# Mutations in a minibinder against a Paenibacillaceae dehydratase

The target is 3-hydroxymyristoyl/3-hydroxydecanoyl-(acyl carrier protein) dehydratase from Paenibacillaceae.

Target sequence: MNWGLIDKVVEWSAGKEAAALQNIGMTSPILDTHFPLKPIWPGVLTMSAVIRLAAGVLESAEGFARKVELSQIANVKWRKYISPGDQLRIDVQVLSLDEAGAVVKGKVSVGNRPVATFGEMTFRFVEGGQANRDRTKMFWQKRGYAGGGEA

Starting binder sequence: EINIKINPDKTAEELVKEFEDLIKNSPPTKEIITKALEIIIQVLIVLLQKGADRKESIRLIGSLFKQYQEFAKQQ

Here is the predicted structure of the unmutated complex.
Amino acid sequence: MNWGLIDKVVEWSAGKEAAALQNIGMTSPILDTHFPLKPIWPGVLTMSAVIRLAAGVLESAEGFARKVELSQIANVKWRKYISPGDQLRIDVQVLSLDEAGAVVKGKVSVGNRPVATFGEMTFRFVEGGQANRDRTKMFWQKRGYAGGGEA
Amino acid sequence: EINIKINPDKTAEELVKEFEDLIKNSPPTKEIITKALEIIIQVLIVLLQKGADRKESIRLIGSLFKQYQEFAKQQ
């Protein structure tokens, strides 16, 4: 599933933090201009990219053996709208991590301009299985994740 | 500022019904408008986590936002 359309990983520290880029094209659903709540609609769609990156950094801490499920998001703020041609930088930082779950914060920016912040995303680990491990690792490797490159 | 809890036992279909019932049966107060948006975000998260088809999911979320916008305009 291709939600959030993360284009490239630029930083990755398994279980700690990551950053990625998402380019906004002219045909992106995120640019639907028929919505009067214009700043909210693009922000909600980019939320999927933030969640995906946060999940990836957490899952990589165990070599993608388990997956995570989001149980709560606190303190979400949308500050600016997103325009055609924008390159989003998505940053996530793990605030806490234990055997059962984690809390992660996130930020989306264009240049130095904050677009959205996600104060606390609470995840729990759940069983994923072998197919999940291979599929998820390949998803991130295709986007520039260098870990787990066993032949 | 928005805060969302995810009920793992609810489906996207159940959340859509909650959204529709909320905007049908409630006035467009600030509190209800915020609650309606929170339900839309919950639908998005549920669809994302179950690996739902991207095009179908965007169509569904777009439909909910359209209803949300019409509801919020009645204020």

All structures and binding outcomes described here are computed, not measured.

(1) In silico, isoleucine in place of Leu44, tryptophan in place of Leu47 and isoleucine in place of Arg54 should together lower the binder's affinity. All three original side chains reach target Trp3, Leu47 only marginally, and none of the replacements does. Ile44 and Ile54 retain target Val44 and Leu5, respectively, so lost contact with the tryptophan is the likely cost. The starting design remains the incumbent.

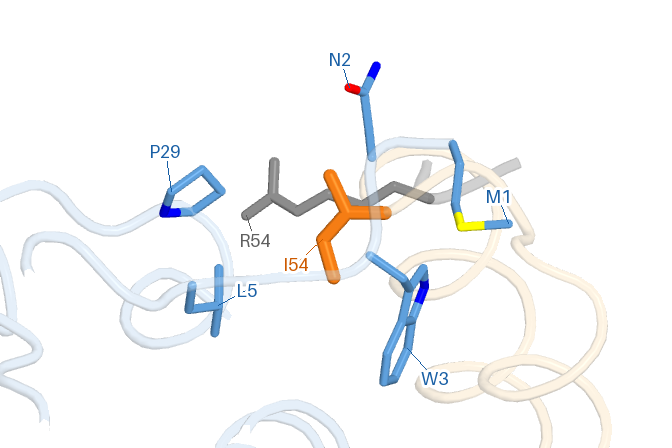
Isoleucine (orange) in place of Arg54 (gray), with target residues including Trp3 and Leu5 in blue. Dashes in these pictures mark polar contacts in a single prediction; a bond that most other predictions lack is treated as absent in the text.

(2) With lysine in place of Ile41 and methionine in place of Leu47, predicted affinity falls sharply. In the incumbent, Ile41 rests against target Met47 and Leu47 grazes target Trp3. The variant cannot be placed reliably on the target, so its contacts are unknown. A charge forced into a nonpolar site is a plausible cause, although the lysine is not tested alone. Both mutations are dropped.

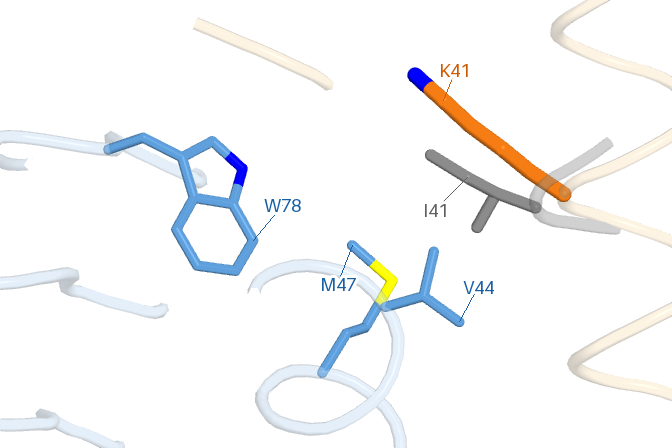
Lysine in place of Ile41, with target Val44, Met47 and Trp78.

(3) The variant with lysine in place of Arg54 and glutamine in place of Lys66 roughly keeps the incumbent's modelled binding strength. Lys54 stays on target Trp3 but gives up Leu5, while Gln66 turns a marginal contact with target Phe35 into a steady one. These small changes may offset each other, and neither is kept.

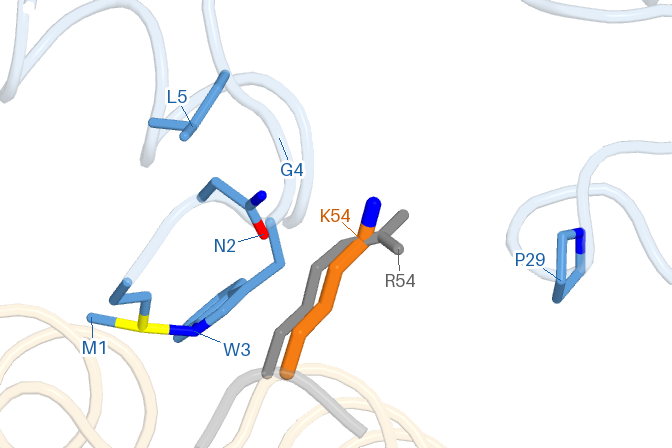
Lysine in place of Arg54, with target Trp3, Gly4 and Leu5.

(4) By computation, serine in place of Arg54 and arginine in place of Gln69 should leave affinity about the same. Ser54 still meets target Trp3 and exchanges contact with Leu5 for a hydrogen bond to the backbone of target Met1. Arg69 loses the glutamine's contact with target Phe35. A long, positive side chain thus appears dispensable at binder position 54. The incumbent stands.

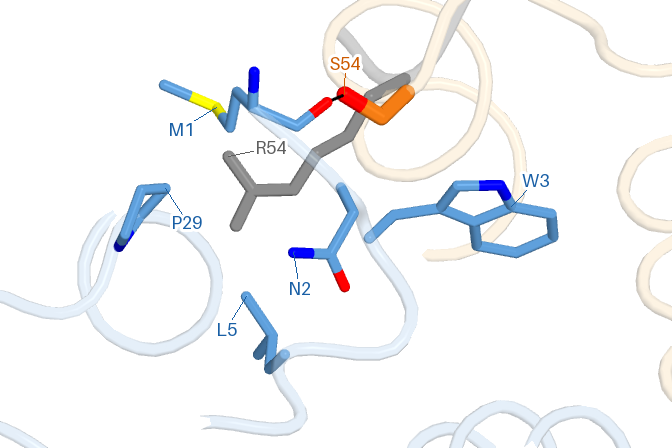
Serine in place of Arg54, with target Met1, Trp3 and Leu5.

(5) When the binder carries glutamate in place of Lys55, predicted affinity holds. Neither side chain makes a lasting contact with the target, which probably explains why even a charge reversal has little effect. The mutation is not retained.

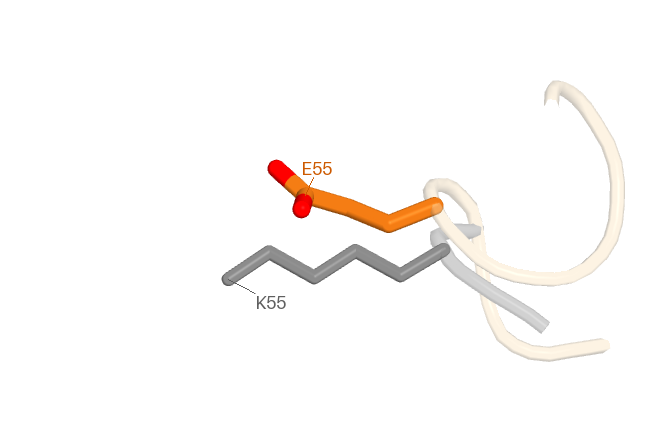
Glutamate in place of Lys55, with no target residue near enough to be drawn.

(6) The variant with valine in place of Ile4 and isoleucine in place of Gly62 gains predicted binding strength over the incumbent. Val4 preserves the strand's backbone hydrogen bond with target Ile73. In the binder's third helix, Gly62 only skims target Phe35 and Trp41, whereas Ile62 lies against target Ile30, His34, Phe35 and Leu45. Nearby, binder Ile61 gains target Leu45, Phe65 gains target Pro42, and Lys66 hydrogen-bonds to the backbone of target His34. Binder Ile2 and Leu44 lose target Trp78 and Trp3, respectively. Filling a largely nonpolar gap at position 62 is the likelier explanation, but neither mutation is isolated. This design becomes the incumbent.

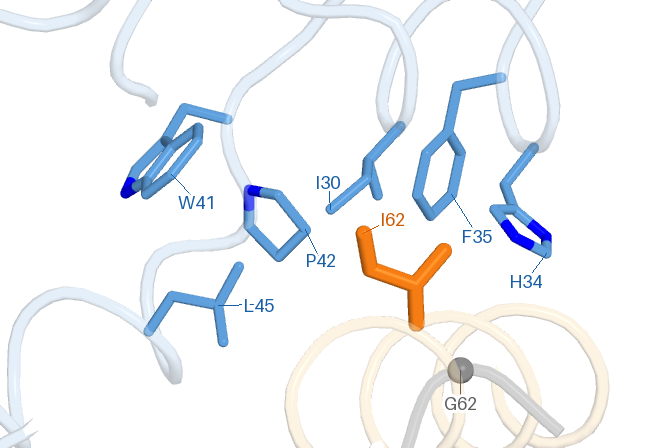
Isoleucine in place of Gly62, with target Ile30, His34, Phe35 and Leu45.

(7) In silico, serine in place of Leu48 should lower affinity. The leucine, in the binder's second helix, sits against target Ser48 and Ile51. Its replacement only brushes target Met1, Trp3 and Ser48 and no longer reaches Ile51. As the sole mutation, it suggests that this site needs nonpolar bulk. The leucine stays.

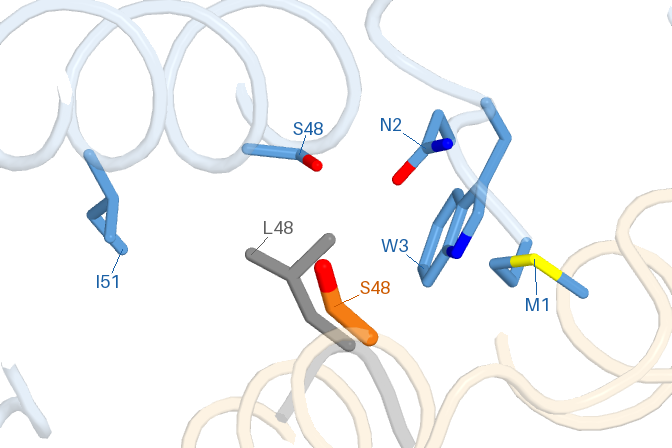
Serine in place of binder Leu48, with target Trp3, Ser48 and Ile51.

(8) With serine in place of Val4 and valine in place of Gln69, computed affinity falls. Ser4 keeps the backbone hydrogen bond with target Ile73, and Val69 gives up only a faint contact with target Phe35. Elsewhere, binder Ile45, Ile58 and Ile62 lose target Ile73, Leu45 and Phe35, respectively. Serine favors strands less than valine does, and valine suits helices poorly, so either mutation could disturb the fit. Neither is kept.

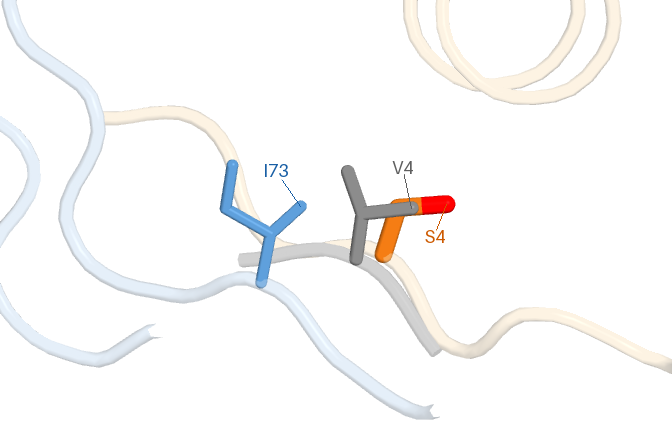
Serine in place of Val4, with target Ile73.

(9) The variant with methionine in place of Leu48 and threonine in place of Ser57 is expected to bind about as strongly as the incumbent. Met48 keeps target Ser48 and Ile51, and both new side chains reach target Trp3, as does binder Leu44. Binder Ile2 also regains target Trp78. Against this, Ile58 leaves target Trp3, Ile62 leaves target Leu45, and Lys66 loses its hydrogen bond to target His34. Gains and losses appear to balance, and the incumbent stands.

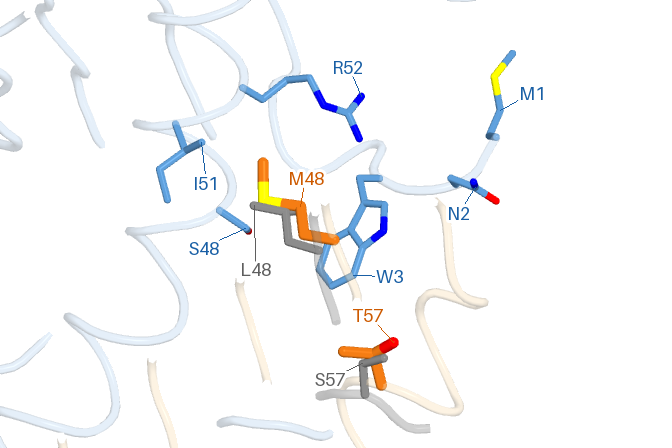
Methionine in place of Leu48 and threonine in place of Ser57, with target Trp3, Ser48 and Ile51.

(10) By computation, glutamate in place of Arg54 and tyrosine in place of Phe65 should raise affinity. Glu54 keeps target Trp3 but not Leu5, and Tyr65 meets target Pro42 and Val44 just as the phenylalanine does. These contacts do not explain the gain, which could come from the reversed charge, the added hydroxyl or both. Both mutations are carried forward.

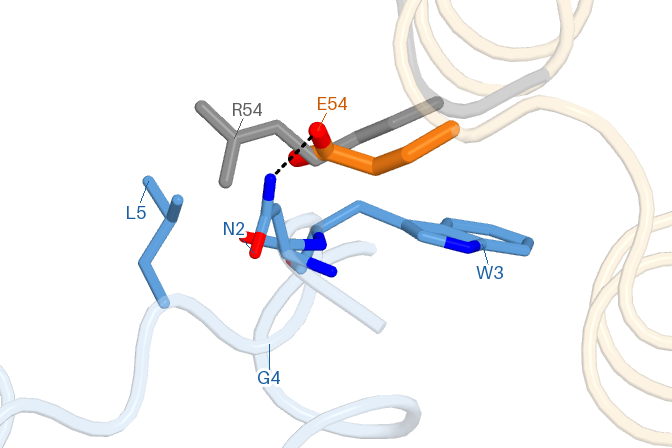
Glutamate in place of Arg54, with target Asn2, Trp3, Gly4 and Leu5.

(11) When the binder carries asparagine in place of Gln49, predicted affinity rises. The shorter amide preserves the contact with target Glu69 and the hydrogen bond to the backbone of target Leu70, and its own backbone now bonds to target Lys67. Binder Leu44 gains target Met47, although Ile45 loses target Ile51 and Ile73, and Leu47 loses target Trp3. The shorter side chain may let this end of the second helix settle closer. This design becomes the incumbent.

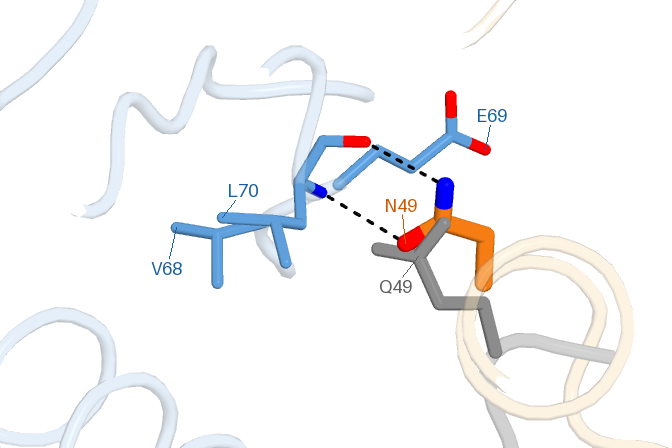
Asparagine in place of Gln49, with target Val68, Glu69 and Leu70.

(12) The variant with aspartate in place of Glu1 keeps about the same modelled binding strength. The terminal residue trades a backbone hydrogen bond with target Val76 for contact with target Lys77, while binder Ile2 gains contact with that same valine. The exchange appears even, and the mutation is not adopted.

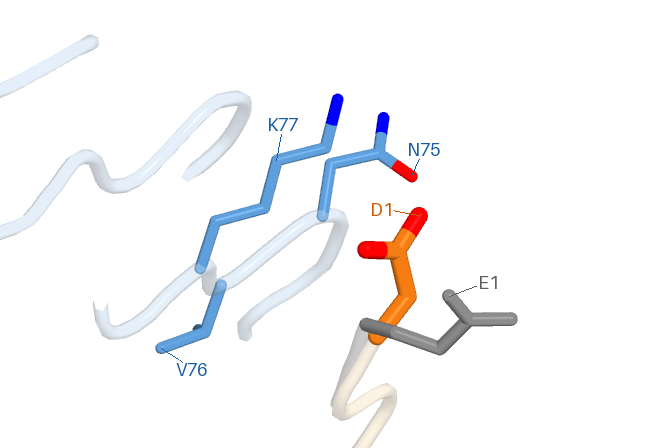
Aspartate in place of Glu1, with target Asn75, Val76 and Lys77.

(13) In silico, serine in place of Glu1, threonine in place of Val46 and methionine in place of Leu48 should raise affinity. Ser1 meets target Asn75 and Lys77 instead of bonding to the Val76 backbone, and position 46 has no stable target contact before or after. Met48 keeps target Ser48 and Ile51 and exchanges Trp3 for Arg52. Binder Ile45 regains target Ile51 and Ile61 gains target Val44, while Asn49 loses its bond to target Lys67. Methionine cannot be given the credit alone, particularly as design 9 includes it without a net gain. All three mutations enter the incumbent.

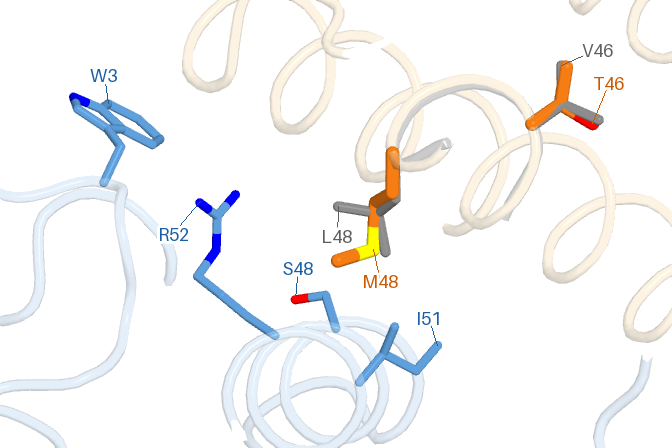
Methionine in place of Leu48 and threonine in place of Val46, with target Ser48, Ile51 and Arg52.

(14) With valine in place of Ile2 and aspartate in place of Asn49, predicted affinity falls steeply. Val2 keeps the backbone pairing with target Asn75 and Val76 and adds contact with Trp78. Asp49 loses both target Glu69 and the bond to Leu70, and binder Leu44 and Ile61 lose target Met47 and Val44, respectively. Aspartate lacks the amide's hydrogen-bond donor and may be repelled by Glu69, making it the likelier cause, though it is not tested alone. Both mutations are dropped.

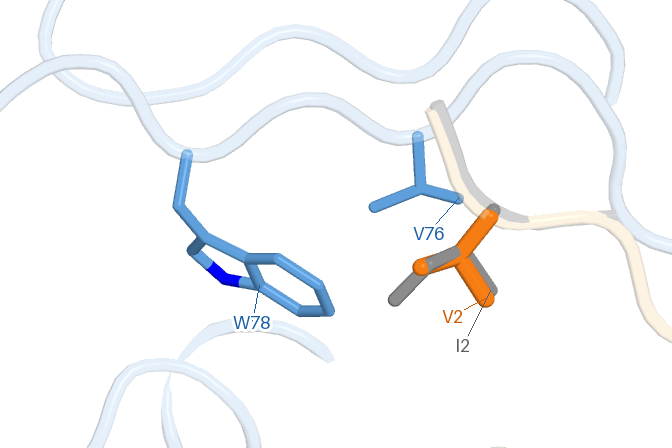
Valine in place of Ile2, with target Val76 and Trp78.

(15) The variant with valine in place of Ile41, lysine in place of Asn49 and leucine in place of Ile58 loses predicted binding strength against the incumbent. Val41 still meets target Met47, and Leu58 shifts from target Trp3 to Ile30. Lys49 forms a salt bridge with target Glu69 but gives up the hydrogen bond to Leu70. Elsewhere, contacts form with target Trp3, Ile73 and Trp78 and lapse with Phe35, Val44 and Ala74. The lost Leu70 bond echoes design 14 and may contribute, but the three effects cannot be separated. The incumbent stands.

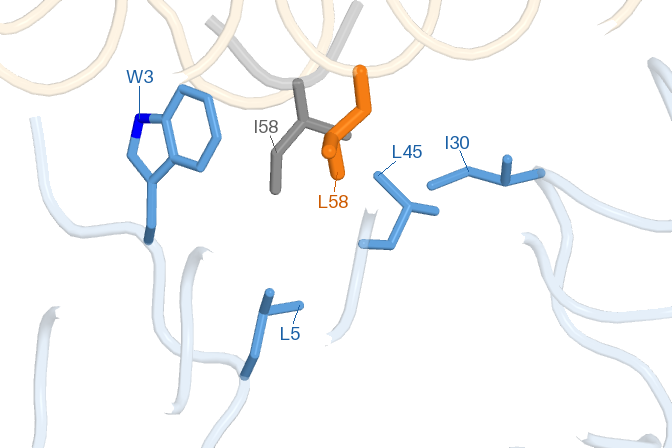
Leucine in place of Ile58, with target Trp3, Leu5, Ile30 and Leu45.

(16) By computation, threonine in place of Asn3 and phenylalanine in place of Glu54 should scarcely alter affinity. Thr3 retains target Ala74 and the hydrogen bond to the Asn75 backbone, and adds Gln72. In the incumbent, Glu54 touches target Trp3, bonds to the Gly4 backbone and forms a salt bridge with Arg52. Phe54 instead lies across target Trp3, Gly4 and Leu5, which may compensate for the lost polar bonds. Neither mutation is kept.

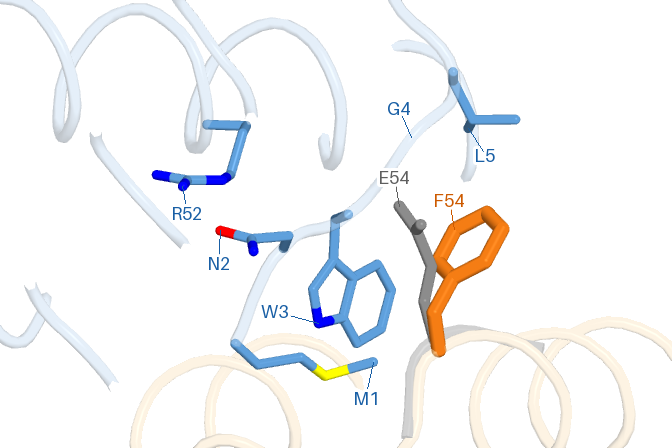
Phenylalanine in place of Glu54, with target Trp3, Gly4, Leu5 and Arg52.

(17) When the binder carries alanine in place of Glu54, predicted affinity holds. Ala54 touches target Asn2 and Trp3 but lacks the bonds to Gly4 and Arg52. Meanwhile, binder Leu47 and Met48 gain target Trp3, and Ile62 gains target Leu45. The glutamate's polar bonds therefore seem either minor or replaceable by nonpolar contact. The incumbent is unchanged.

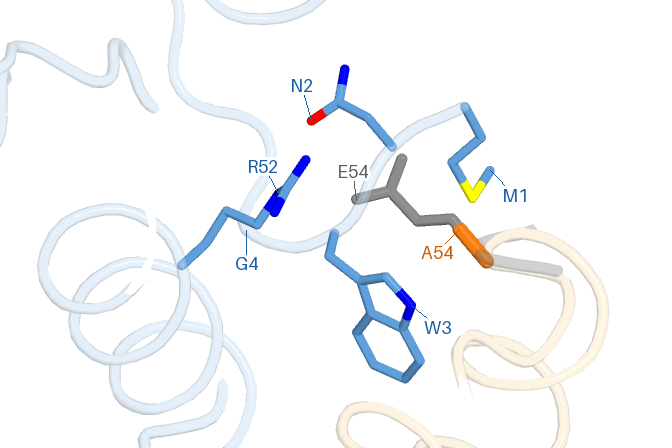
Alanine in place of Glu54, with target Asn2, Trp3, Gly4 and Arg52.

Design 13 is the best overall, with a confidently modelled interface and far better predicted binding than the start. It carries Val4 and Ile62 from design 6, Glu54 and Tyr65 from design 10, Asn49 from design 11, and its own Ser1, Thr46 and Met48.

Final binder sequence: SINVKINPDKTAEELVKEFEDLIKNSPPTKEIITKALEIIIQVLITLMNKGADEKESIRLIISLYKQYQEFAKQQ

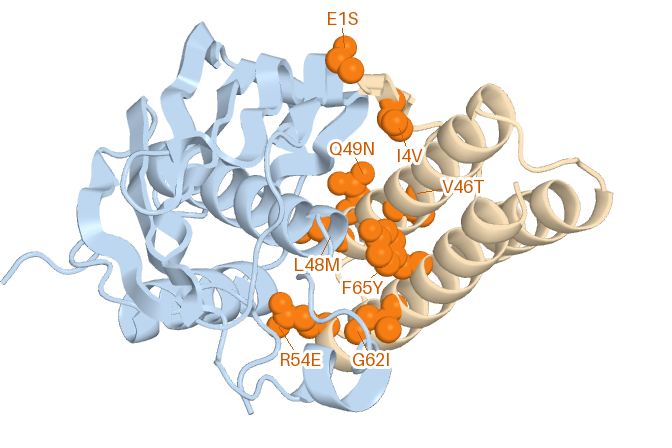
The final complex, with the target in pale blue, the binder in pale orange and side chains that differ from the start as orange spheres.

Against this target, the predictions favor a binder that combines a paired strand with two largely nonpolar helix faces. Binder residues 2, 4 and 6 bond through their backbones to the target strand from Ser71 to Val76. In the second helix, Ile41 and Leu44 cover target Met47, Ile45 meets target Ile51 and Leu70, and position 48 needs a side chain such as leucine or methionine. Position 49 does best with a neutral amide, preferably asparagine, bonded to the backbone of target Leu70. In the third helix, the favored designs set isoleucine at 62 against target Ile30, His34 and Phe35, and an aromatic ring at 65 against target Pro42. Position 54 tolerates varied side chains that stay in contact with target Trp3.

The predictions disfavor a small polar residue at binder position 48. On the less certain evidence of combined mutations, they also disfavor lysine at 41, either charge at 49, serine at 4 together with valine at 69, and the loss of several contacts with target Trp3 at once.